# Mutating a nanobody against a T9SS type A sorting domain

The target was a T9SS type A sorting domain-containing protein from Bacteroidota.

Target sequence: MYLDKESCHIHFGLGARQIQLYNLQGKVIREWLVPQGCIFMDVSLKNLPTGIYLFRVTENQGVKGMRVVKI

Starting nanobody, numbered sequentially along the chain: EVQLVESGGGVVQPGGSLRLSCVASRILSDDSIMAWYRQTPGNQRDWLATIVSPDNPYYADSVKGRFTVSRDNAKNTVYLQMNSLRPEDTALYYCRDLGYNYWGQGTLVTVSS

Backbone model:
Amino acid sequence: MYLDKESCHIHFGLGARQIQLYNLQGKVIREWLVPQGCIFMDVSLKNLPTGIYLFRVTENQGVKGMRVVKI
Amino acid sequence: EVQLVESGGGVVQPGGSLRLSCVASRILSDDSIMAWYRQTPGNQRDWLATIVSPDNPYYADSVKGRFTVSRDNAKNTVYLQMNSLRPEDTALYYCRDLGYNYWGQGTLVTVSS
Repeated sequence: MYLDKESCHIHFGLGARQIQLYNLQGKVIREWLVPQGCIFMDVSLKNLPTGIYLFRVTENQGVKGMRVVKI
Repeated sequence: EVQLVESGGGVVQPGGSLRLSCVASRILSDDSIMAWYRQTPGNQRDWLATIVSPDNPYYADSVKGRFTVSRDNAKNTVYLQMNSLRPEDTALYYCRDLGYNYWGQGTLVTVSS
């Protein structure tokens, strides 16, 4: 996973269904559906204030991973 | 499924201190992101603190300098040290696992003379 100005390139394994971006208070700020068979995506972080955010990648009934991102 | 059990609440005088504990049913790792909230009757839960890793705590302005979040992964426990308590800190305190979005049942803190 890397950050390029106003976007983030996220790698994940097969089976991912959703990506959510949270703030530190646990509020969902943005979310994206993952197309079936997709193992990576570019997602937009445009217009977000400077700060600490959390990505959560989920599959059908579980969490695949979480990562901290500083913008 | 993650179960979280808060403890350490009680009655304390203004200016006093309490340490809350939140014991998780699963192993906490460096990837575990844990948070504390509180709630008064008729209001939404207020965020207090998030600990992203053992060395990366973050606080709401209302408690910064008075409250400290920490954790001990060996004990699967997250702590909230509350100092200089005030009557307005009276609330039901909850911990939350942000990754799994699970909440504990809460522990009551009452600050009164």

All structures and changes in binding described here were predicted by computer, not measured in the laboratory.

1. The first round combined Asn56Arg in the nanobody's CDR2 with Leu98Ile and Gly99Phe in CDR3. Asn56 had no consistent contact, Leu98 lay against target Gly26, and Gly99 made a backbone hydrogen bond to target Arg56. The variant came out ahead in the prediction and became the current lead. Phe99 kept that bond and laid its ring against target Tyr22, Leu54, Arg56, Val63 and Gly65, while Ile98 touched both Tyr22 and Gly26. Covering this largely nonpolar patch probably helped, although the three mutations could not be credited separately. The gain came even though the nanobody's new Arg56 sat near the like charge of target Arg67 and its Ile33 drew away from target Leu54.

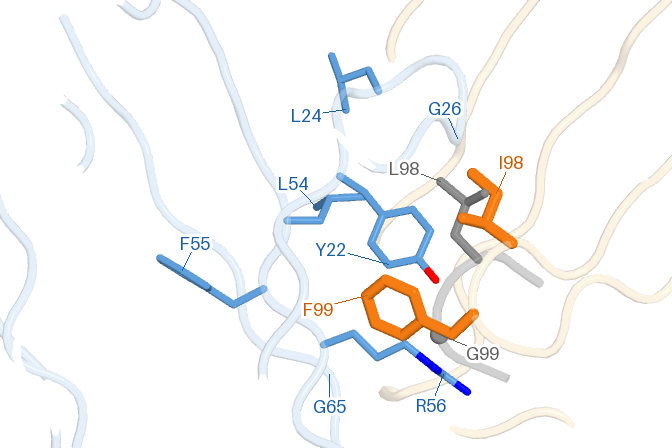
Gly99Phe and Leu98Ile near target Tyr22, Gly26, Leu54 and Arg56, with old side chains in gray, new ones in orange and target residues in blue. Each close-up shows one of several predicted models, with close polar atoms joined by dashes; the text follows the consensus of the predictions, so the two can differ.

2. Arg96Pro changed a CDR3 residue that rested on target Gly26 and hydrogen-bonded to its backbone. This design was predicted to bind far worse, and no reliable complex emerged. Proline cannot supply that hydrogen bond, but it also lacks a backbone NH and restricts the chain, so it may have distorted the base of CDR3.

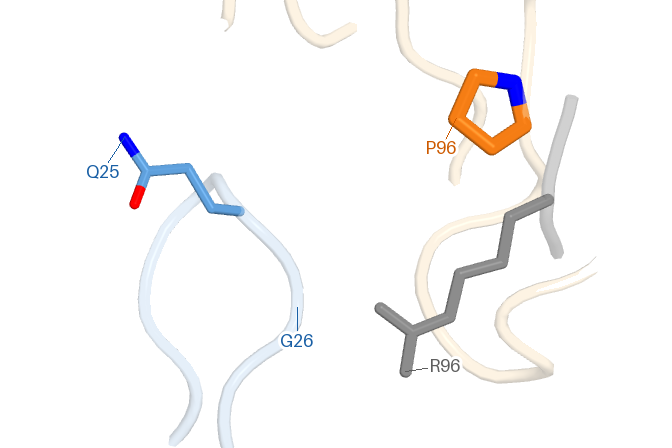
Arg96Pro beside target Gln25 and Gly26.

3. In CDR2, Thr50Tyr replaced a small residue that was hydrogen-bonded to the backbone of target Leu24. The calculation strongly disfavored the mutation and could not place the nanobody with confidence. Tyrosine also has a hydroxyl, but carries it at the end of a large ring that probably did not fit so close to the target loop.

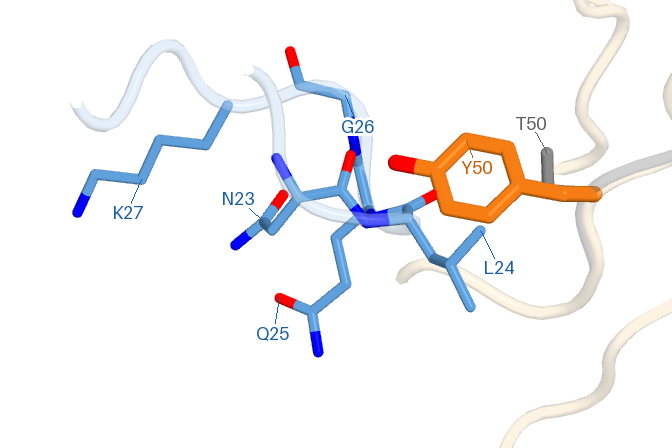
Thr50Tyr, laid onto the earlier design's pose, by target Leu24, Gln25 and Gly26.

4. Phe99Glu put an acid in place of the ring lying on target Tyr22, Leu54, Arg56, Val63 and Gly65. The variant was predicted to bind more weakly. Glu99 kept the backbone bond to target Arg56, but its side chain rested on Val63 and Met66 and formed no salt bridge. Nanobody Ile98 lost its contacts, although Ile33 returned to target Leu54. Despite the nearby arginine, the site seemed to call for nonpolar surface rather than charge.

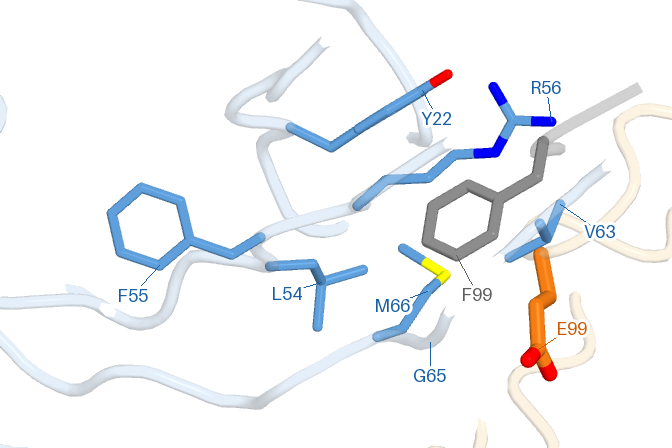
Phe99Glu among target Tyr22, Leu54, Arg56, Val63 and Met66.

5. Ile33Pro altered a CDR1 residue that only grazed target Leu54. The calculation favored it, and it joined the current lead. Pro33 sat against Leu54, restoring a contact that had faded in round 1. Its compact ring may have fitted the leucine better, or its rigidity may have steadied CDR1.

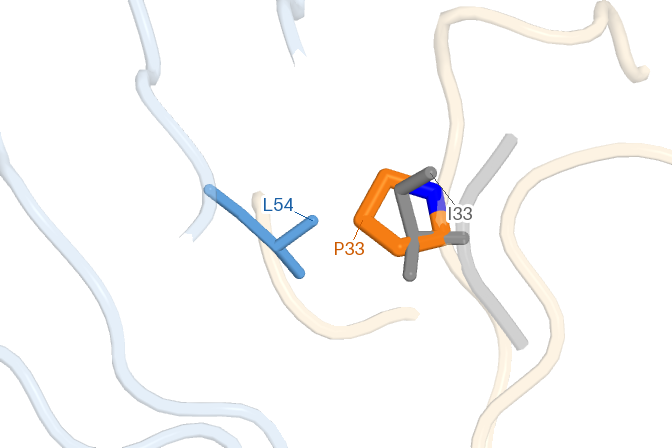
Ile33Pro next to target Leu54.

6. Arg96Leu returned to the arginine that touched target Gly26 and bonded to its backbone. Predicted binding was about the same, and the current lead was kept. Leu96 merely brushed target Gln25, and nanobody Trp47 lost its hydrogen bond to target Leu24, while Phe99 gained contact with target Phe55. The arginine's bond thus appeared dispensable, which suggested that the trouble in round 2 lay with proline itself.

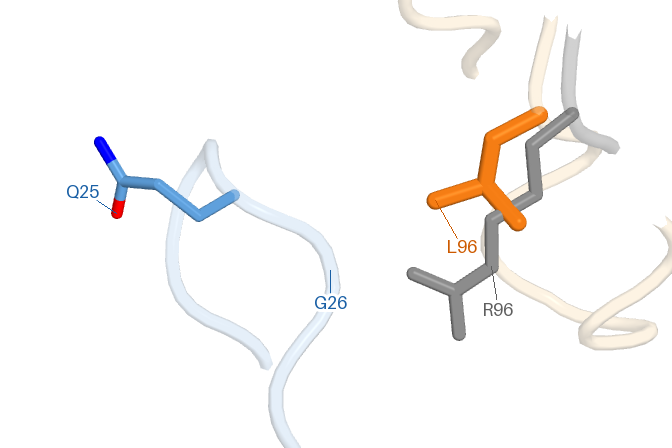
Arg96Leu beside target Gln25 and Gly26.

7. Pro33Val, Ile98Leu and Phe99Leu were made together. Pro33 had touched target Leu54, Ile98 had touched Tyr22 and Gly26, and Phe99 had covered Tyr22, Leu54, Arg56 and Gly65. The combination came out far behind in the prediction. Val33 reached target Leu54 and Arg67, Leu98 moved to Leu24 and Leu54 with a backbone bond to Tyr22, and Leu99 lay on Leu54, Gly65 and Met66 without the backbone bond to Arg56. Nanobody Trp47 let go of target Leu24, and a new salt bridge from nanobody Asp31 to target Arg67 did not compensate. Together, these conservative swaps seemed to have shifted the whole fit.

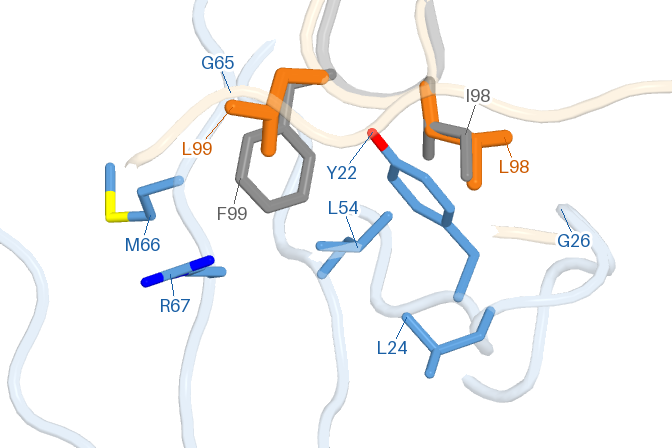
Phe99Leu and Ile98Leu, with the old binder laid onto the new pose, near target Tyr22, Leu24, Leu54 and Met66.

8. Thr50Tyr was tried again, now with Pro33 present and Thr50 still bonded to the backbone of target Leu24. It was once more predicted to bind far more weakly, with no dependable binding arrangement. The repeat supported the inference that this position had little room for a ring.

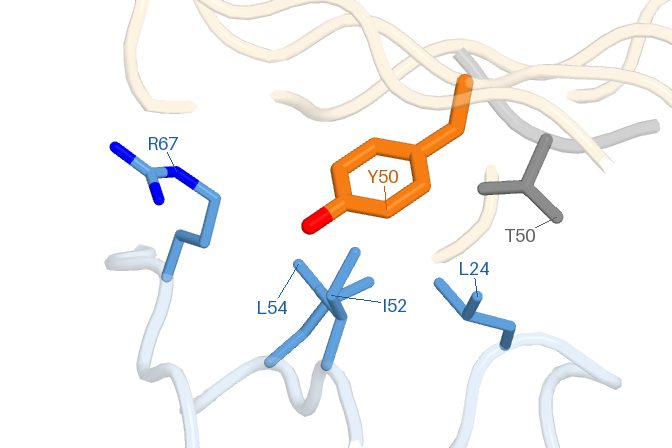
Thr50Tyr with target Leu24, Ile52, Leu54 and Arg67.

9. Phe99Leu was next made alone, replacing the ring over target Tyr22, Leu54, Arg56 and Gly65. It came out behind in the prediction. Leu99 held the backbone bond and touched target Arg56, Val63, Gly65 and Met66, but missed Tyr22 and Leu54. Nanobody Asp31, Pro33 and Ile98 gained contacts with target Met66, while nanobody Val52 and Arg56 left target Leu54 and Arg67, respectively. Hydrophobicity alone was apparently insufficient without the reach and flat face of the ring.

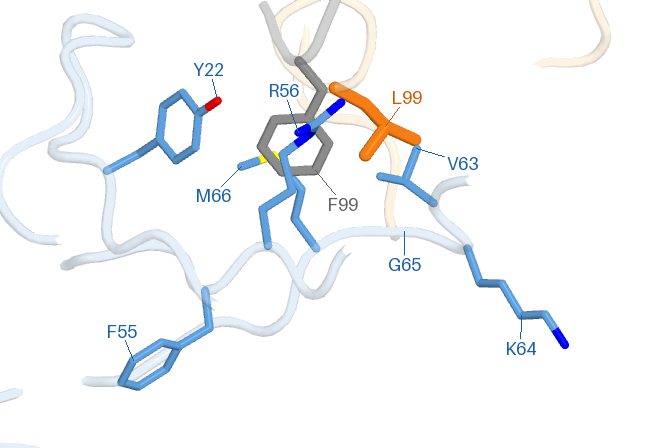
Phe99Leu among target Tyr22, Arg56, Val63, Gly65 and Met66.

10. Arg56Lys changed the CDR2 residue that lay against target Arg67 despite their shared positive charge. The calculation showed no clear preference, so arginine stayed. Lys56 made the same contact with the same charge pairing. The guanidinium group was evidently not required, but the swap could not reveal whether a positive charge here helped or hurt.

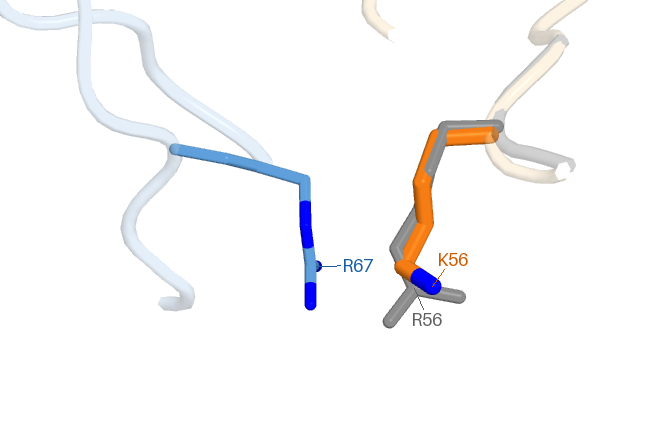
Nanobody Arg56Lys beside target Arg67.

11. This round joined Thr50Lys and Tyr58Leu in CDR2 with Tyr100Asp in CDR3. Thr50 had bonded to the backbone of target Leu24, Tyr58 had lain on Leu24 and Ile52, and Tyr100 had touched Val63. The trio was heavily disfavored by the calculation, which found no convincing complex. Placing charges beside nonpolar residues and removing aromatic rings were both plausible costs, but the loss could not be assigned to any one mutation.

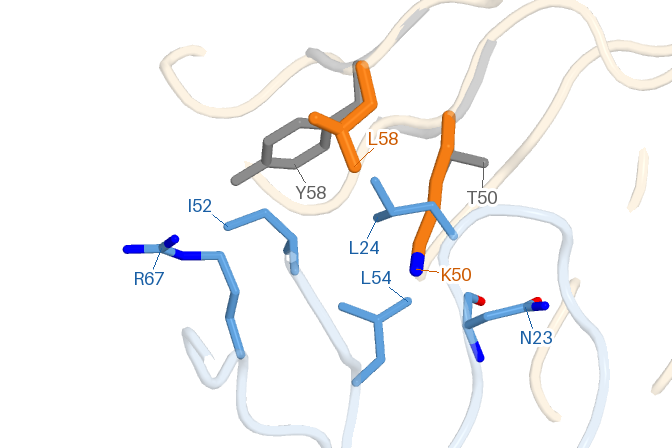
Tyr58Leu and Thr50Lys, laid onto the earlier design's pose, near target Leu24, Ile52 and Leu54.

12. Pro33Arg, Tyr58Phe and Ile98Leu changed the residues touching, in turn, target Leu54, Leu24 with Ile52, and Tyr22 with Gly26. Binding was predicted to be much worse, and the nanobody's placement was uncertain. A long, charged arginine may have been poorly suited to Leu54, though the lost hydroxyl at 58 or the altered branching at 98 could also have contributed.

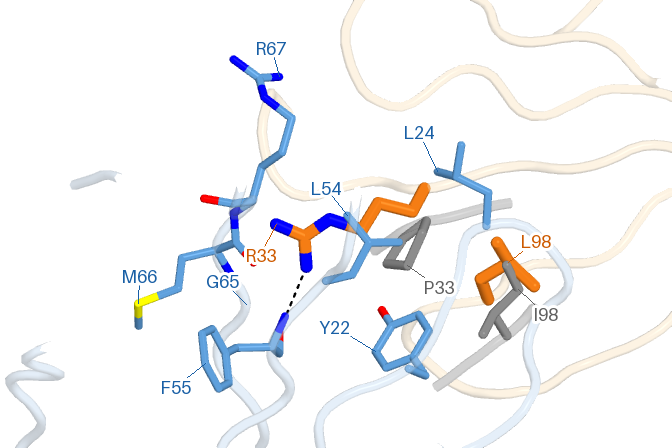
Ile98Leu and Pro33Arg near target Tyr22, Leu24, Leu54 and Arg67.

13. Phe99His set a different aromatic ring at the position covering target Tyr22, Leu54, Arg56 and Gly65. The variant fell far behind in the prediction, leaving no trustworthy structure to inspect. Histidine is smaller and more polar than phenylalanine, and burying its nitrogens on this patch was probably costly.

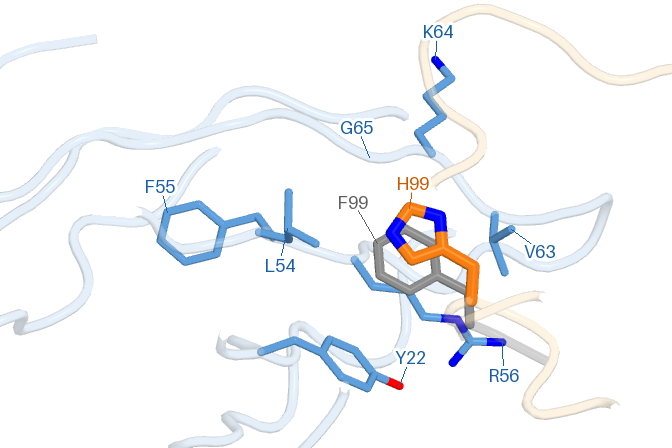
Phe99His among target Tyr22, Leu54, Arg56 and Gly65.

14. Phe99Ile exchanged the same ring, on the same patch, for a β-branched side chain. It was predicted to bind much more weakly. Ile99 retained the backbone bond to target Arg56 but lay on Val63, Gly65 and Met66, away from Tyr22 and Leu54. Nanobody Asp31 and Pro33 moved onto target Met66, and Val52 traded target Leu54 for Val68. The shift resembled that with leucine, and the contacts did not explain why isoleucine cost more.

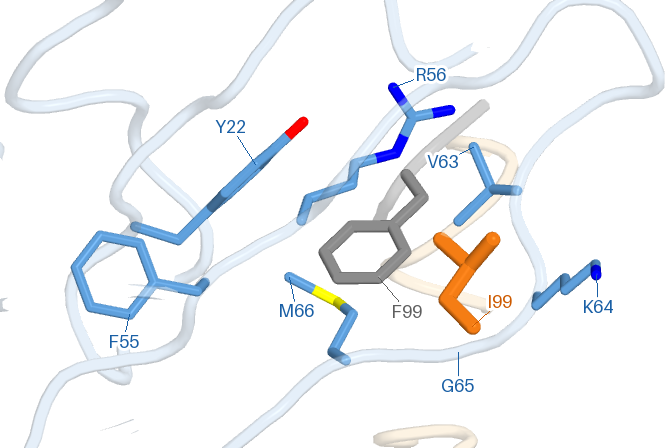
Phe99Ile among target Tyr22, Arg56, Val63, Gly65 and Met66.

15. Asp31Gln, in CDR1, replaced a short acidic residue that touched target Gly65. The variant was predicted to bind more tightly and became the current lead. Gln31 lay along target Val63 and Lys64 and hydrogen-bonded to the backbone of Gly65, while nanobody Phe99 added contact with target Phe55. Glutamine is longer and neutral, and its amide can donate a hydrogen bond, which likely suited the exposed backbone of this strand.

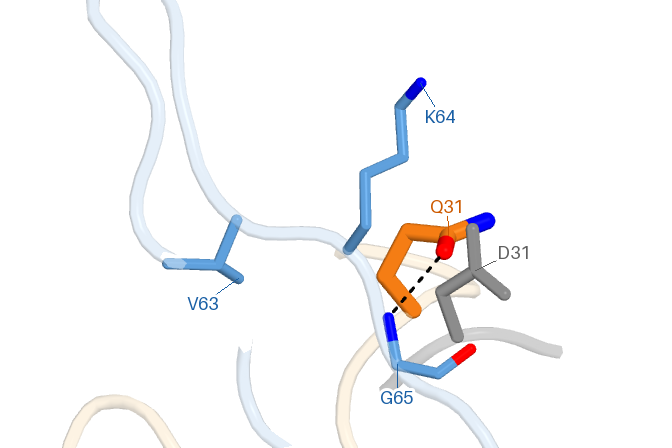
Asp31Gln along target Val63, Lys64 and Gly65.

16. Phe99Tyr added a hydroxyl to the ring that now touched target Tyr22, Leu54, Phe55, Arg56 and Gly65. The calculation strongly disfavored it. Tyr99 kept the backbone bond to target Arg56, stayed on Tyr22 and Leu54, and even hydrogen-bonded to the backbone of Phe55. However, it exchanged packing on Phe55 and Gly65 for Met66, and nanobody Gln31 lost target Val63. The hydroxyl may have displaced a snugly fitted ring, though these modest changes did not fully explain so large a drop.

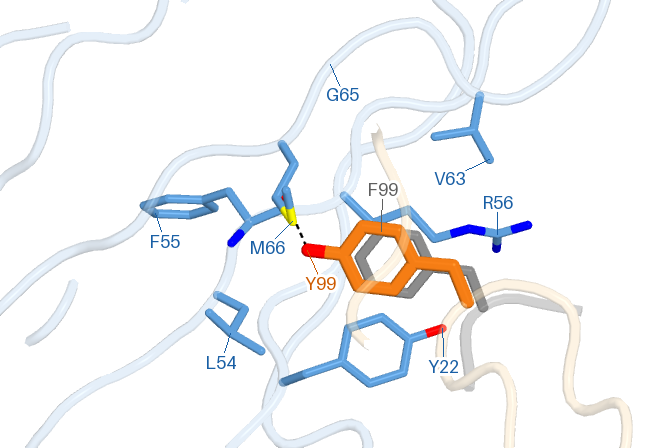
Phe99Tyr among target Tyr22, Leu54, Phe55, Arg56 and Met66.

17. Ile98Ala shortened the CDR3 side chain resting on target Tyr22 and Gly26. This design was predicted to bind far worse and had no well-defined position on the target. A methyl group probably left a gap there, and it may also have given less support to the neighboring Phe99.

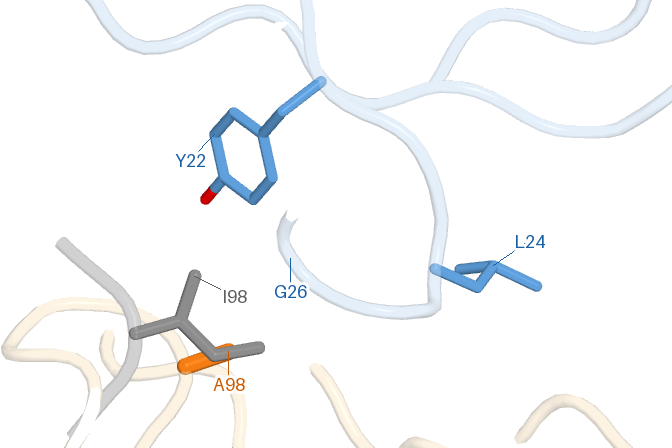
Ile98Ala near target Tyr22, Leu24 and Gly26.

18. Arg96Leu, Phe99Met and Tyr100Leu were combined in CDR3. Arg96 had bonded to the backbone of target Gly26, Phe99 had covered the patch around Tyr22 and Leu54, and Tyr100 had touched Val63. The variant came out far behind in the prediction. Leu96 scarcely reached target Gln25, Leu100 had no lasting contact, and Met99 kept its backbone bond but lay along target Val63 to Met66. Nanobody Gln31 slid toward target Met66 and lost its bond to Gly65. Since Arg96Leu alone had made little difference, the loss of one or both rings was the likelier cause.

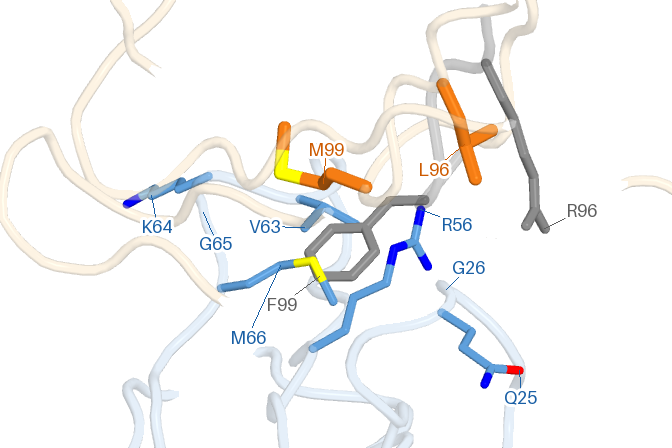
Phe99Met and Arg96Leu with target Gln25, Gly26, Val63, Gly65 and Met66.

The best design was the lead from round 15, carrying Asp31Gln, Ile33Pro, Asn56Arg, Leu98Ile and Gly99Phe. It was predicted to bind far better than the starting nanobody, and its interface was modelled with confidence.

Final sequence: EVQLVESGGGVVQPGGSLRLSCVASRILSDQSPMAWYRQTPGNQRDWLATIVSPDRPYYADSVKGRFTVSRDNAKNTVYLQMNSLRPEDTALYYCRDIFYNYWGQGTLVTVSS

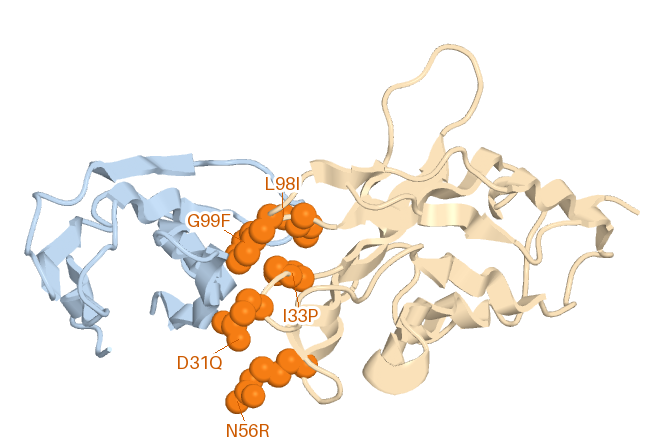
The final complex, with the target in pale blue, the nanobody in pale orange and the side chains that differ from the start as orange spheres.

Against this target, the predictions favored a closely fitted nonpolar center in CDR3. Nanobody position 99 needed phenylalanine, spanning target Tyr22 and Leu54 while its backbone bonded to target Arg56. Aliphatic, acidic and more polar aromatic replacements all fared worse. Position 98 needed more nonpolar bulk than alanine, which isoleucine supplied. In CDR1, the predictions favored proline at 33 against target Leu54, and glutamine at 31 along the strand from target Val63 to Gly65.

The target loop from Leu24 to Gly26 was held by hydrogen bonds to its backbone from nanobody Tyr37, Trp47, Thr50 and Arg96. Of these, position 50 favored the small threonine over tyrosine, whereas position 96 accepted leucine but not proline. Position 56 took arginine or lysine about equally well. Tyr58 and Tyr100 added aromatic contacts but were never changed alone, so their worth remained uncertain. Above all, the predictions argued against bulk at 50, proline at 96, a gap at 98 and any of the tested substitutes for phenylalanine at 99, even one that brought an extra hydrogen bond.